A binder for LolA, the outer membrane lipoprotein carrier protein from Sphingomonadales, faced a mixed chemical problem. The site combined greasy side chains, which favor burial, with arginines and acidic groups, which need water or a polar partner.

The target sequence was: MSGEIEEIVMRHWAFSAAIGAAILISSSGSASPAQGPVSGSYVLDRERSDDVFQAIESAMAGVPDATRPLARTRLRKATATDRIRISRSGSRFSIKYDAHPLIVVWISGEPIKWKLVEGLVFDVSAKANGEAVSLTFSAPDSERTIVYSSVEQQLVAETTLTSPLFSTPIRYKLVYNRAN

The starting minibinder, of 70 residues, was: MSKTERGFLILLLTIAGDSSEQEDKDFVEVFVALVNGDFETKDSALERLAKQGFFDDDSPEDYEEIKNYR

Structure prediction before any mutation:
Amino acid sequence: MSGEIEEIVMRHWAFSAAIGAAILISSSGSASPAQGPVSGSYVLDRERSDDVFQAIESAMAGVPDATRPLARTRLRKATATDRIRISRSGSRFSIKYDAHPLIVVWISGEPIKWKLVEGLVFDVSAKANGEAVSLTFSAPDSERTIVYSSVEQQLVAETTLTSPLFSTPIRYKLVYNRAN
Amino acid sequence: MSKTERGFLILLLTIAGDSSEQEDKDFVEVFVALVNGDFETKDSALERLAKQGFFDDDSPEDYEEIKNYR
């Protein structure tokens, strides 16, 4: 009765010892005005951002159409975060997504455990990528890496999501404006 | 559920929003019920999910589409 998430996750995770291919983010020799993520508060700029539902549409090919409105709502709620607060002090990187608990990680430090749902715990780690900060959420069957940088008062978050369950990585970009 | 369906469910859960543990449980229950064609479970789980505000603001059409799916 109350174990469906655990049953689904446990069967998947317990069977698969495979860790999804870690995308090692090489330094991308950017010579543009892109800088490291600037500490501050930010609000999503929907017009400059990708539609995440559209970005993952290829991953929906194997699921019933009936799940599409549920998925669309979930993804739009998750990407409708109105505010992000970023604070960086030396190697200490913290980020607050709206009403999510604060994430505090050390660049090149030990991963932290972060529980998203019952039975699904992520290793969250950060590393420098040139001026940018790469934040990685790892689980046995998926890996999501978000590269944070700033360009002219805008925060840019470029996400790559991989899993052995999908044939190609899912990529999308979100842009945020500095809040007044 | 197929591997693809499980992978998609896990994807949806990993793209985090501000959700409670109970909201995520009800979300999973609706997803699985839709995949399995279990409309009785879908109806009850959907109402619980809606009561938690999952469809507030931007999704009245999505709620109605799921509610009316047979």

All structures and outcomes here came from a structure prediction model rather than measurement, and real binding may differ. Each round altered the parent sequence, meaning the best design up to that point.

Round 1 made T4L and F8Y in the binder's first helix. T4 had touched target G62, and F8 had lain against target I56, M60, V63 and A71. The result was a comparable predicted binder, and the parent sequence stayed. L4 made little contact, while Y8 kept target M60 and V63, suggesting that another aromatic ring could serve there.

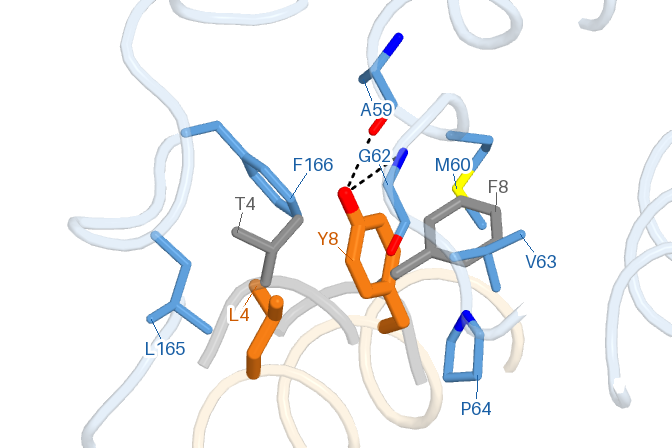
F8Y and T4L are shown near target M60, G62 and V63, with old side chains gray, new ones orange and target residues blue. Here and below, any dashes link polar atoms that lie close in one sampled model; only those that persist from model to model count as bonds in the text.

Round 2 combined T14F in the first helix with E65K in the fourth. T14 had touched target F122 and made a backbone hydrogen bond to target R144; E65 had met target P69 and formed a salt bridge with target R72. This was a far better predicted binder and became the parent sequence. The binder shifted, and F14 kept the hydrogen bond while nestling against target F122, F137 and R144. K65 retained only target P69. Either added burial or reduced negative charge could have helped.

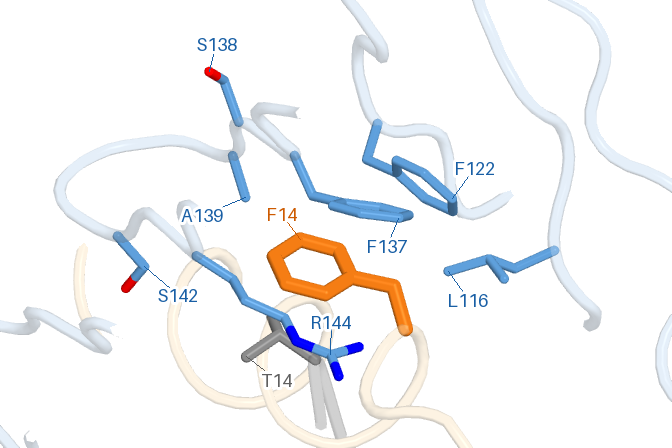
T14F is shown with target F122, F137 and R144.

Round 3 tried F31V in the second helix and F54N in a loop. F31 had covered target T67 and L70, and F54 had spanned target L70, T73, R74 and K77. A far poorer predicted binder resulted. The binder moved, V31 had no lasting contact, and N54 only grazed target T73 and K77. The smaller side chains probably left this target helix poorly covered.

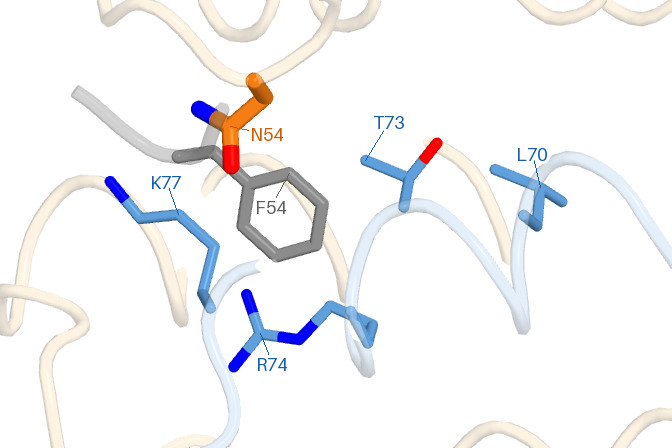
F54N is shown with target L70, T73, R74 and K77.

Round 4 made the loop changes G53A and F54I, replacing a glycine that skimmed target K77 and the same helix-spanning ring. The variant was a far poorer predicted binder. A53 remained marginal, and I54 merely brushed target T73 and K77. Hydrophobicity alone apparently could not substitute for the ring's reach.

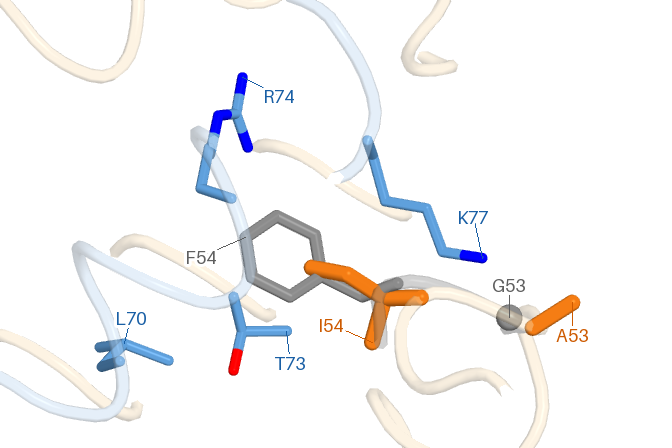
F54I and G53A are shown with target L70, T73, R74 and K77.

Round 5 changed two loop residues with I15V and D57A. I15 had rested on target L75 and A78, whereas D57 had no regular partner. The pair gave a poorer predicted binder. V15 lost target L75 but met target I56, R74 and A78, so the contacts offered no clear explanation.

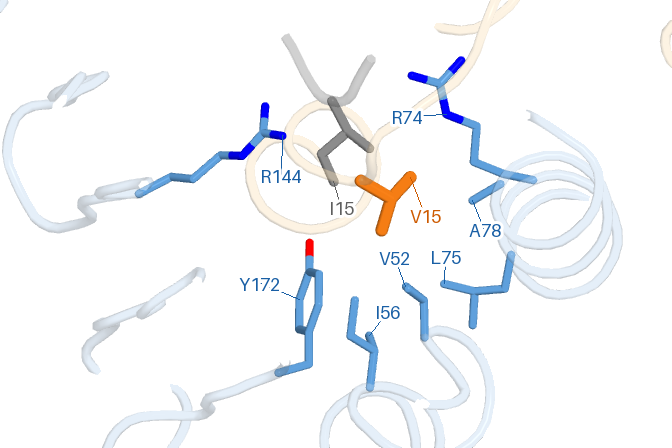
I15V is shown with target I56, R74, L75 and A78.

Round 6 introduced T4S and the reversion F14T. In the parent sequence, T4 hydrogen-bonded to target D141 and touched target P164 and L165, while F14 lay against target F122, F137 and R144. This design was a better predicted binder and was carried forward, with E65K still present. S4 and T14 preserved their positions' hydrogen bonds, and T14 still reached target F122 and F137. Binder F54 gained a backbone hydrogen bond to target K77. Smaller side chains may have let the binder settle more comfortably, and the ring at position 14 seemed dispensable.

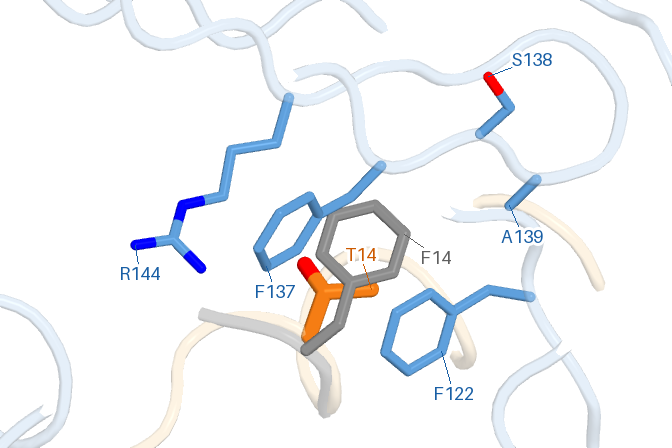
F14T is shown with target F122, F137 and R144.

Round 7 paired F54L with I66F in the fourth helix. F54 had covered target L70, T73, R74 and K77, and I66 had touched target P69 and L70. The changes produced a far poorer predicted binder. In a shifted complex, F66 added target A66, while L54 held target T73 and K77 but lost L70 and R74. Either the lost coverage or the extra bulk at position 66 could have been responsible.

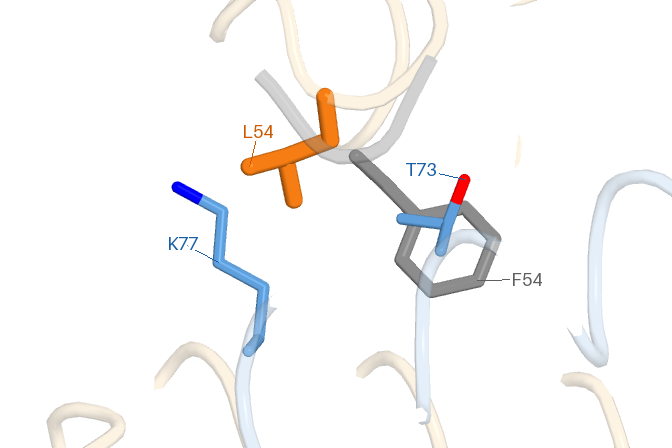
F54L is shown with target T73 and K77, the old binder overlaid on the new pose.

Round 8 tested L12D in the first helix and D62L in the fourth. L12 had touched target A71 and L75, with a backbone hydrogen bond to target R74. D62 had touched target P69, paired with target R72 and hydrogen-bonded to target T73. This was a far poorer predicted binder. The binder moved, D12 found target R144 and Y172, and L62 kept only target P69. The new polar bonds probably could not repay burying a charge and losing the old ones.

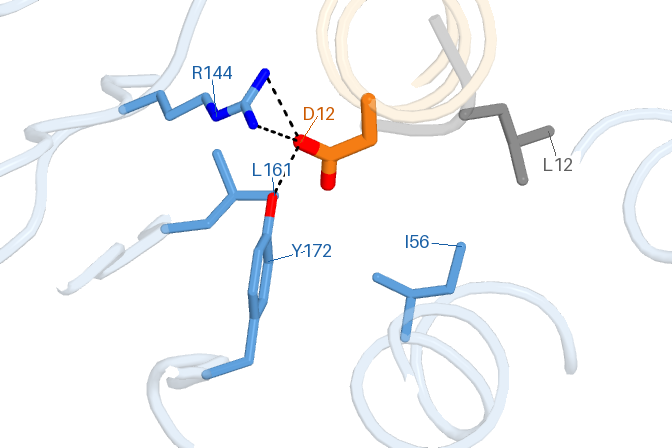
L12D is shown with target R144 and Y172, the old binder overlaid on the new pose.

Round 9 brought G7L to the first helix and V30L to the second. G7 had lain in faint contact with target A139, P140 and S142, and V30 against target L70. The design emerged a far poorer predicted binder. L30 kept its partner and L7 reached target D141 and L165, but the binder shifted and its S4 lost the bond to target D141. Position 7 may have lacked room for leucine.

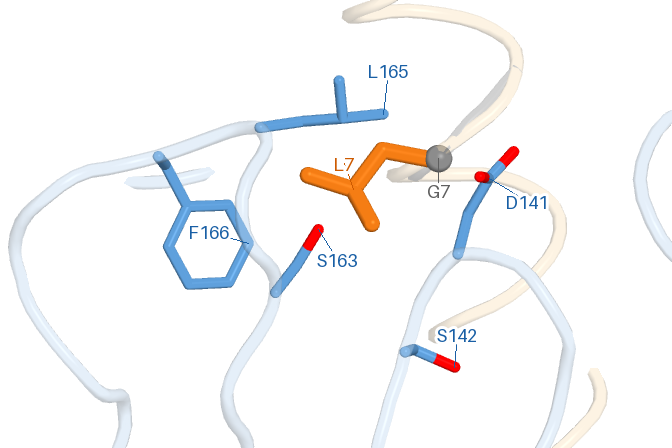
G7L is shown with target D141, S142 and L165, the old binder overlaid on the new pose.

Round 10 made F8T and V28K. F8 had sat among target V63, A71, S163, L165 and F166, while V28, in the second helix, touched target E118. Together they yielded a poorer predicted binder. T8 hydrogen-bonded to target S163 but lost V63 and A71, and K28 lay against target L120. Threonine was probably too short to span this hydrophobic pocket.

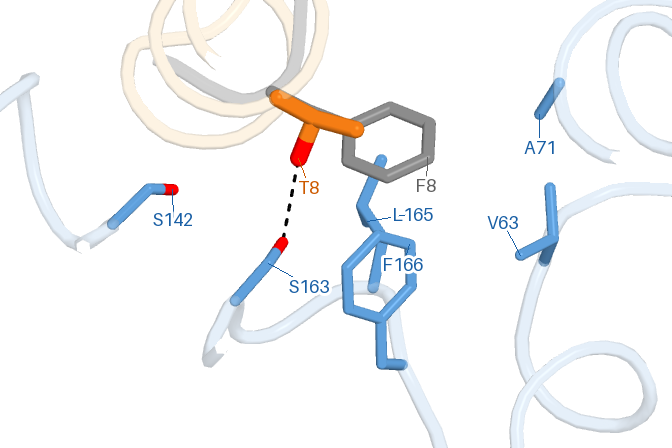
F8T is shown with target V63, A71, S163 and F166.

Round 11 tried F54E and I66V, replacing the ring along target L70, T73, R74 and K77 and the isoleucine on target P69 and L70. The variant was about as good a predicted binder as the parent sequence, which was retained. V66 kept both partners. E54 lost target L70 but held T73 and K77 and formed a salt bridge with target R74, so charge pairing plausibly replaced the ring's packing. Binder E61 lost its salt bridge to target R72 without evident net cost.

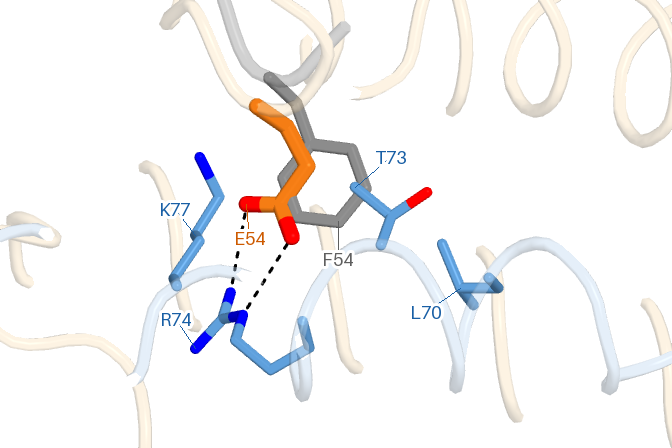
F54E is shown with target L70, T73, R74 and K77.

Round 12 combined T14V with D62W. T14 had touched target F122 and F137, and D62 had made polar bonds to target R72 and T73. The outcome was a far poorer predicted binder. V14 preserved the packing and the backbone bond to target R144, while W62 leaned on target P69 and R72 with neither polar bond. Losing the aspartate seemed the likelier cause, although the threonine hydroxyl could also have mattered.

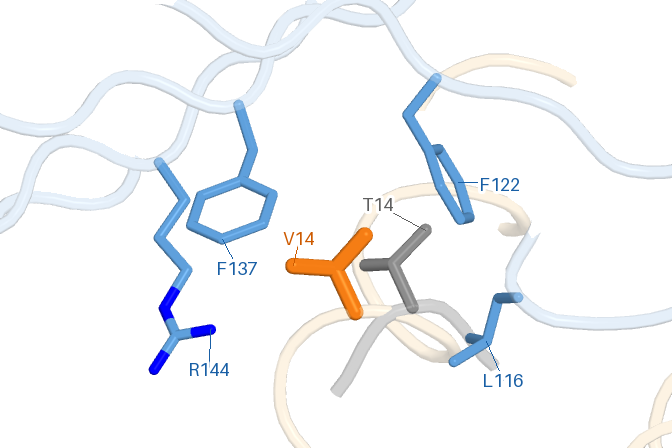
T14V is shown with target F122, F137 and R144.

Round 13 introduced E5Y in the first helix together with F54V. E5 had only brushed target L165, whereas F54 had covered target L70, T73, R74 and K77. This gave a far poorer predicted binder. The complex rearranged, Y5 stayed peripheral, and V54 scarcely reached target T73. As with asparagine, isoleucine and leucine here, failure to engage target R74 was a plausible cause.

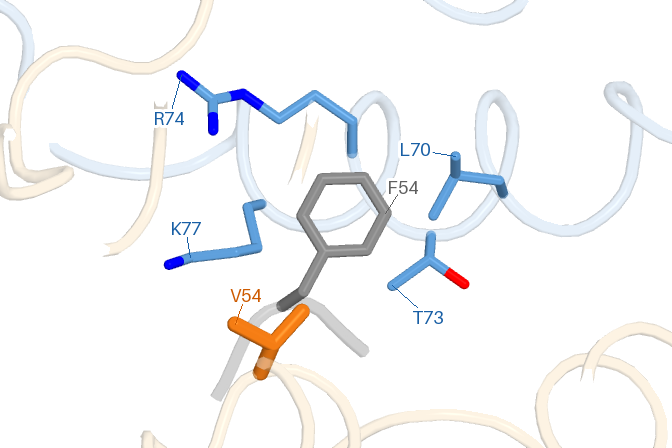
F54V is shown with target L70, T73, R74 and K77.

Round 14 altered the first helix with F8K and I10L. F8 had filled the pocket between target V63 and F166, and I10 had touched target L120, F122 and A139. A far poorer predicted binder followed. With the binder displaced, K8 retained only target L165 and L10 only target L120. A charge probably suited the greasy pocket badly, though both positions lost packing.

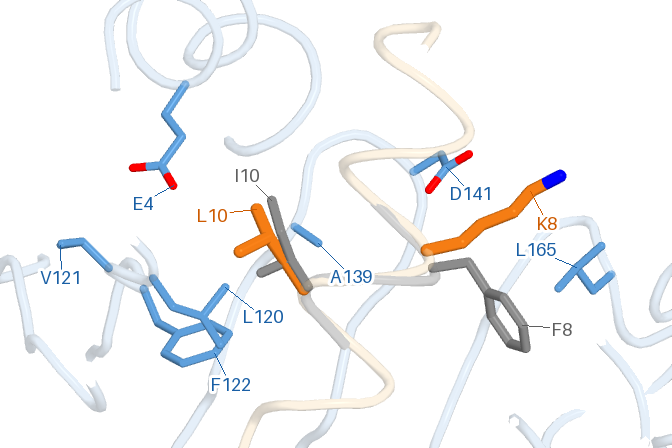
I10L and F8K are shown with target L120, F122, A139 and L165.

Round 15 joined T14F to the loop change G17K. T14 had rested on target F122 and F137, and G17 had grazed target A78 and H100. The variant was a poorer predicted binder. F14 added packing on target R144, and K17 reached target A80 and T81 and paired with target D82. Binder F54, however, lost its backbone bond to target K77, mirroring round 6 and hinting that a ring at position 14 altered how the binder sat.

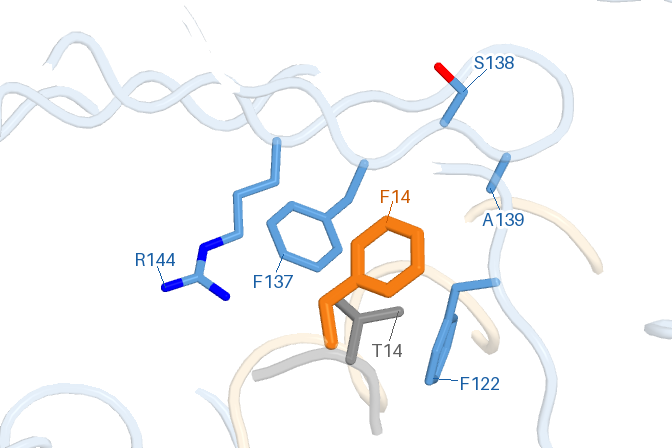
T14F is shown with target F122, F137, A139 and R144.

Round 16 made T14G and, in the fourth helix, E61W. T14 had contacted target F122 and F137, and E61 had paired with target R72. These changes made a far poorer predicted binder. The binder shifted, G14 kept only the backbone bond to target R144, and W61 found no stable partner. Since the E61 salt bridge had seemed expendable in round 11, suspicion fell on glycine, which offers no side chain and tends to destabilize helices.

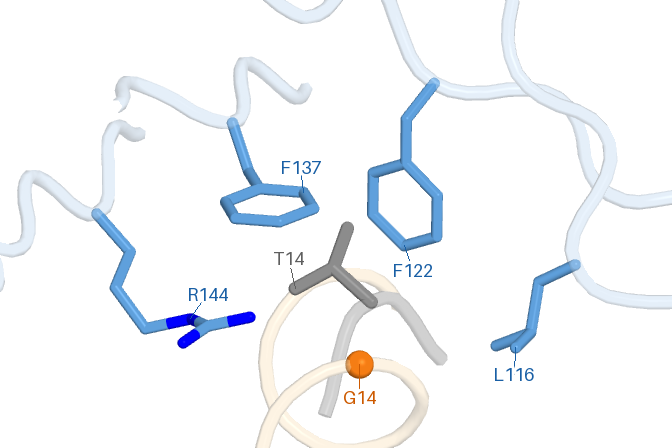
T14G is shown with target F122, F137 and R144.

Round 17 tested L11V and E61D. In the first helix, L11 had lain against target S142, E143, R144 and F166, while E61 had paired with target R72. The result was a far poorer predicted binder. V11 instead met target I56, L161, F166 and I170, and D61 had no persistent contact. Valine's shorter, branched shape may have loosened the helix from the target strand, but the changes were not tested separately.

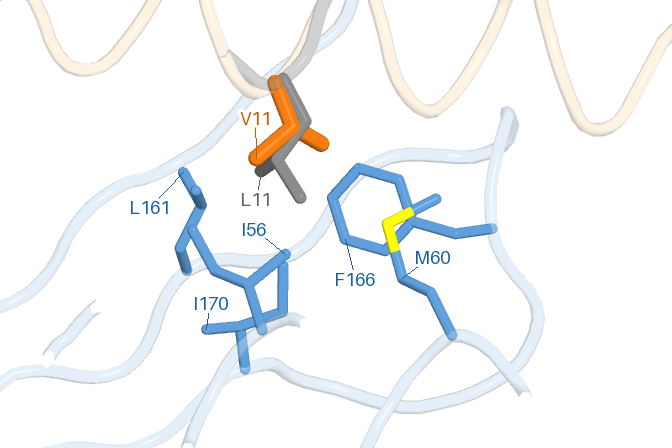
L11V is shown with target I56, L161, F166 and I170, the old binder overlaid on the new pose.

The best design overall came from round 6 and differed from the start only by T4S and E65K, neither of which was tried alone. It was a far better predicted binder than the start, with a confidently modelled interface.

Its sequence was: MSKSERGFLILLLTIAGDSSEQEDKDFVEVFVALVNGDFETKDSALERLAKQGFFDDDSPEDYEKIKNYR

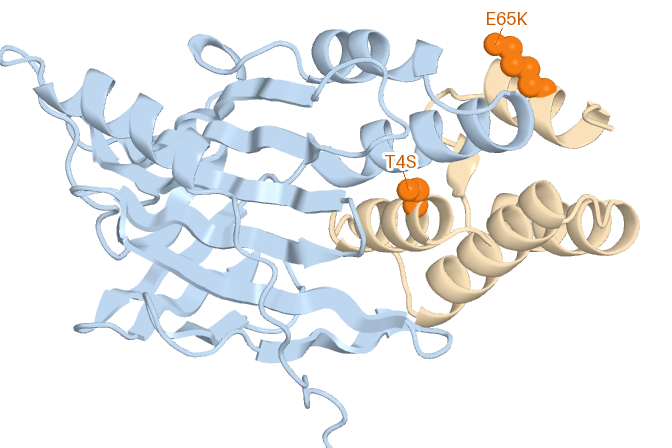
The whole final complex is shown with the target pale blue, the binder pale orange and the side chains changed by T4S and E65K as orange spheres.

The predictions favored a largely hydrophobic first helix, although paired changes left each preference an inference. Binder position 8 suited an aromatic ring near target V63 and F166, supported by I10, L11, L12 and the adjoining I15. Glycine fitted position 7, serine at 4 bonded to target D141, and threonine at 14 sufficed against target F122 and F137.

Along the target helix, the predictions favored binder F31 over target T67 and L70, and aspartate at 62 facing target R72 and T73, with lysine accepted at 65. Position 54 needed to engage target R74, through either a phenylalanine ring or a glutamate charge. The changes to avoid, by these predictions, were charges at 8 or 12, bulk at 7, glycine at 14, shortened side chains at 11, 15 or 31, asparagine or aliphatic residues at 54, and hydrophobic replacements at 62.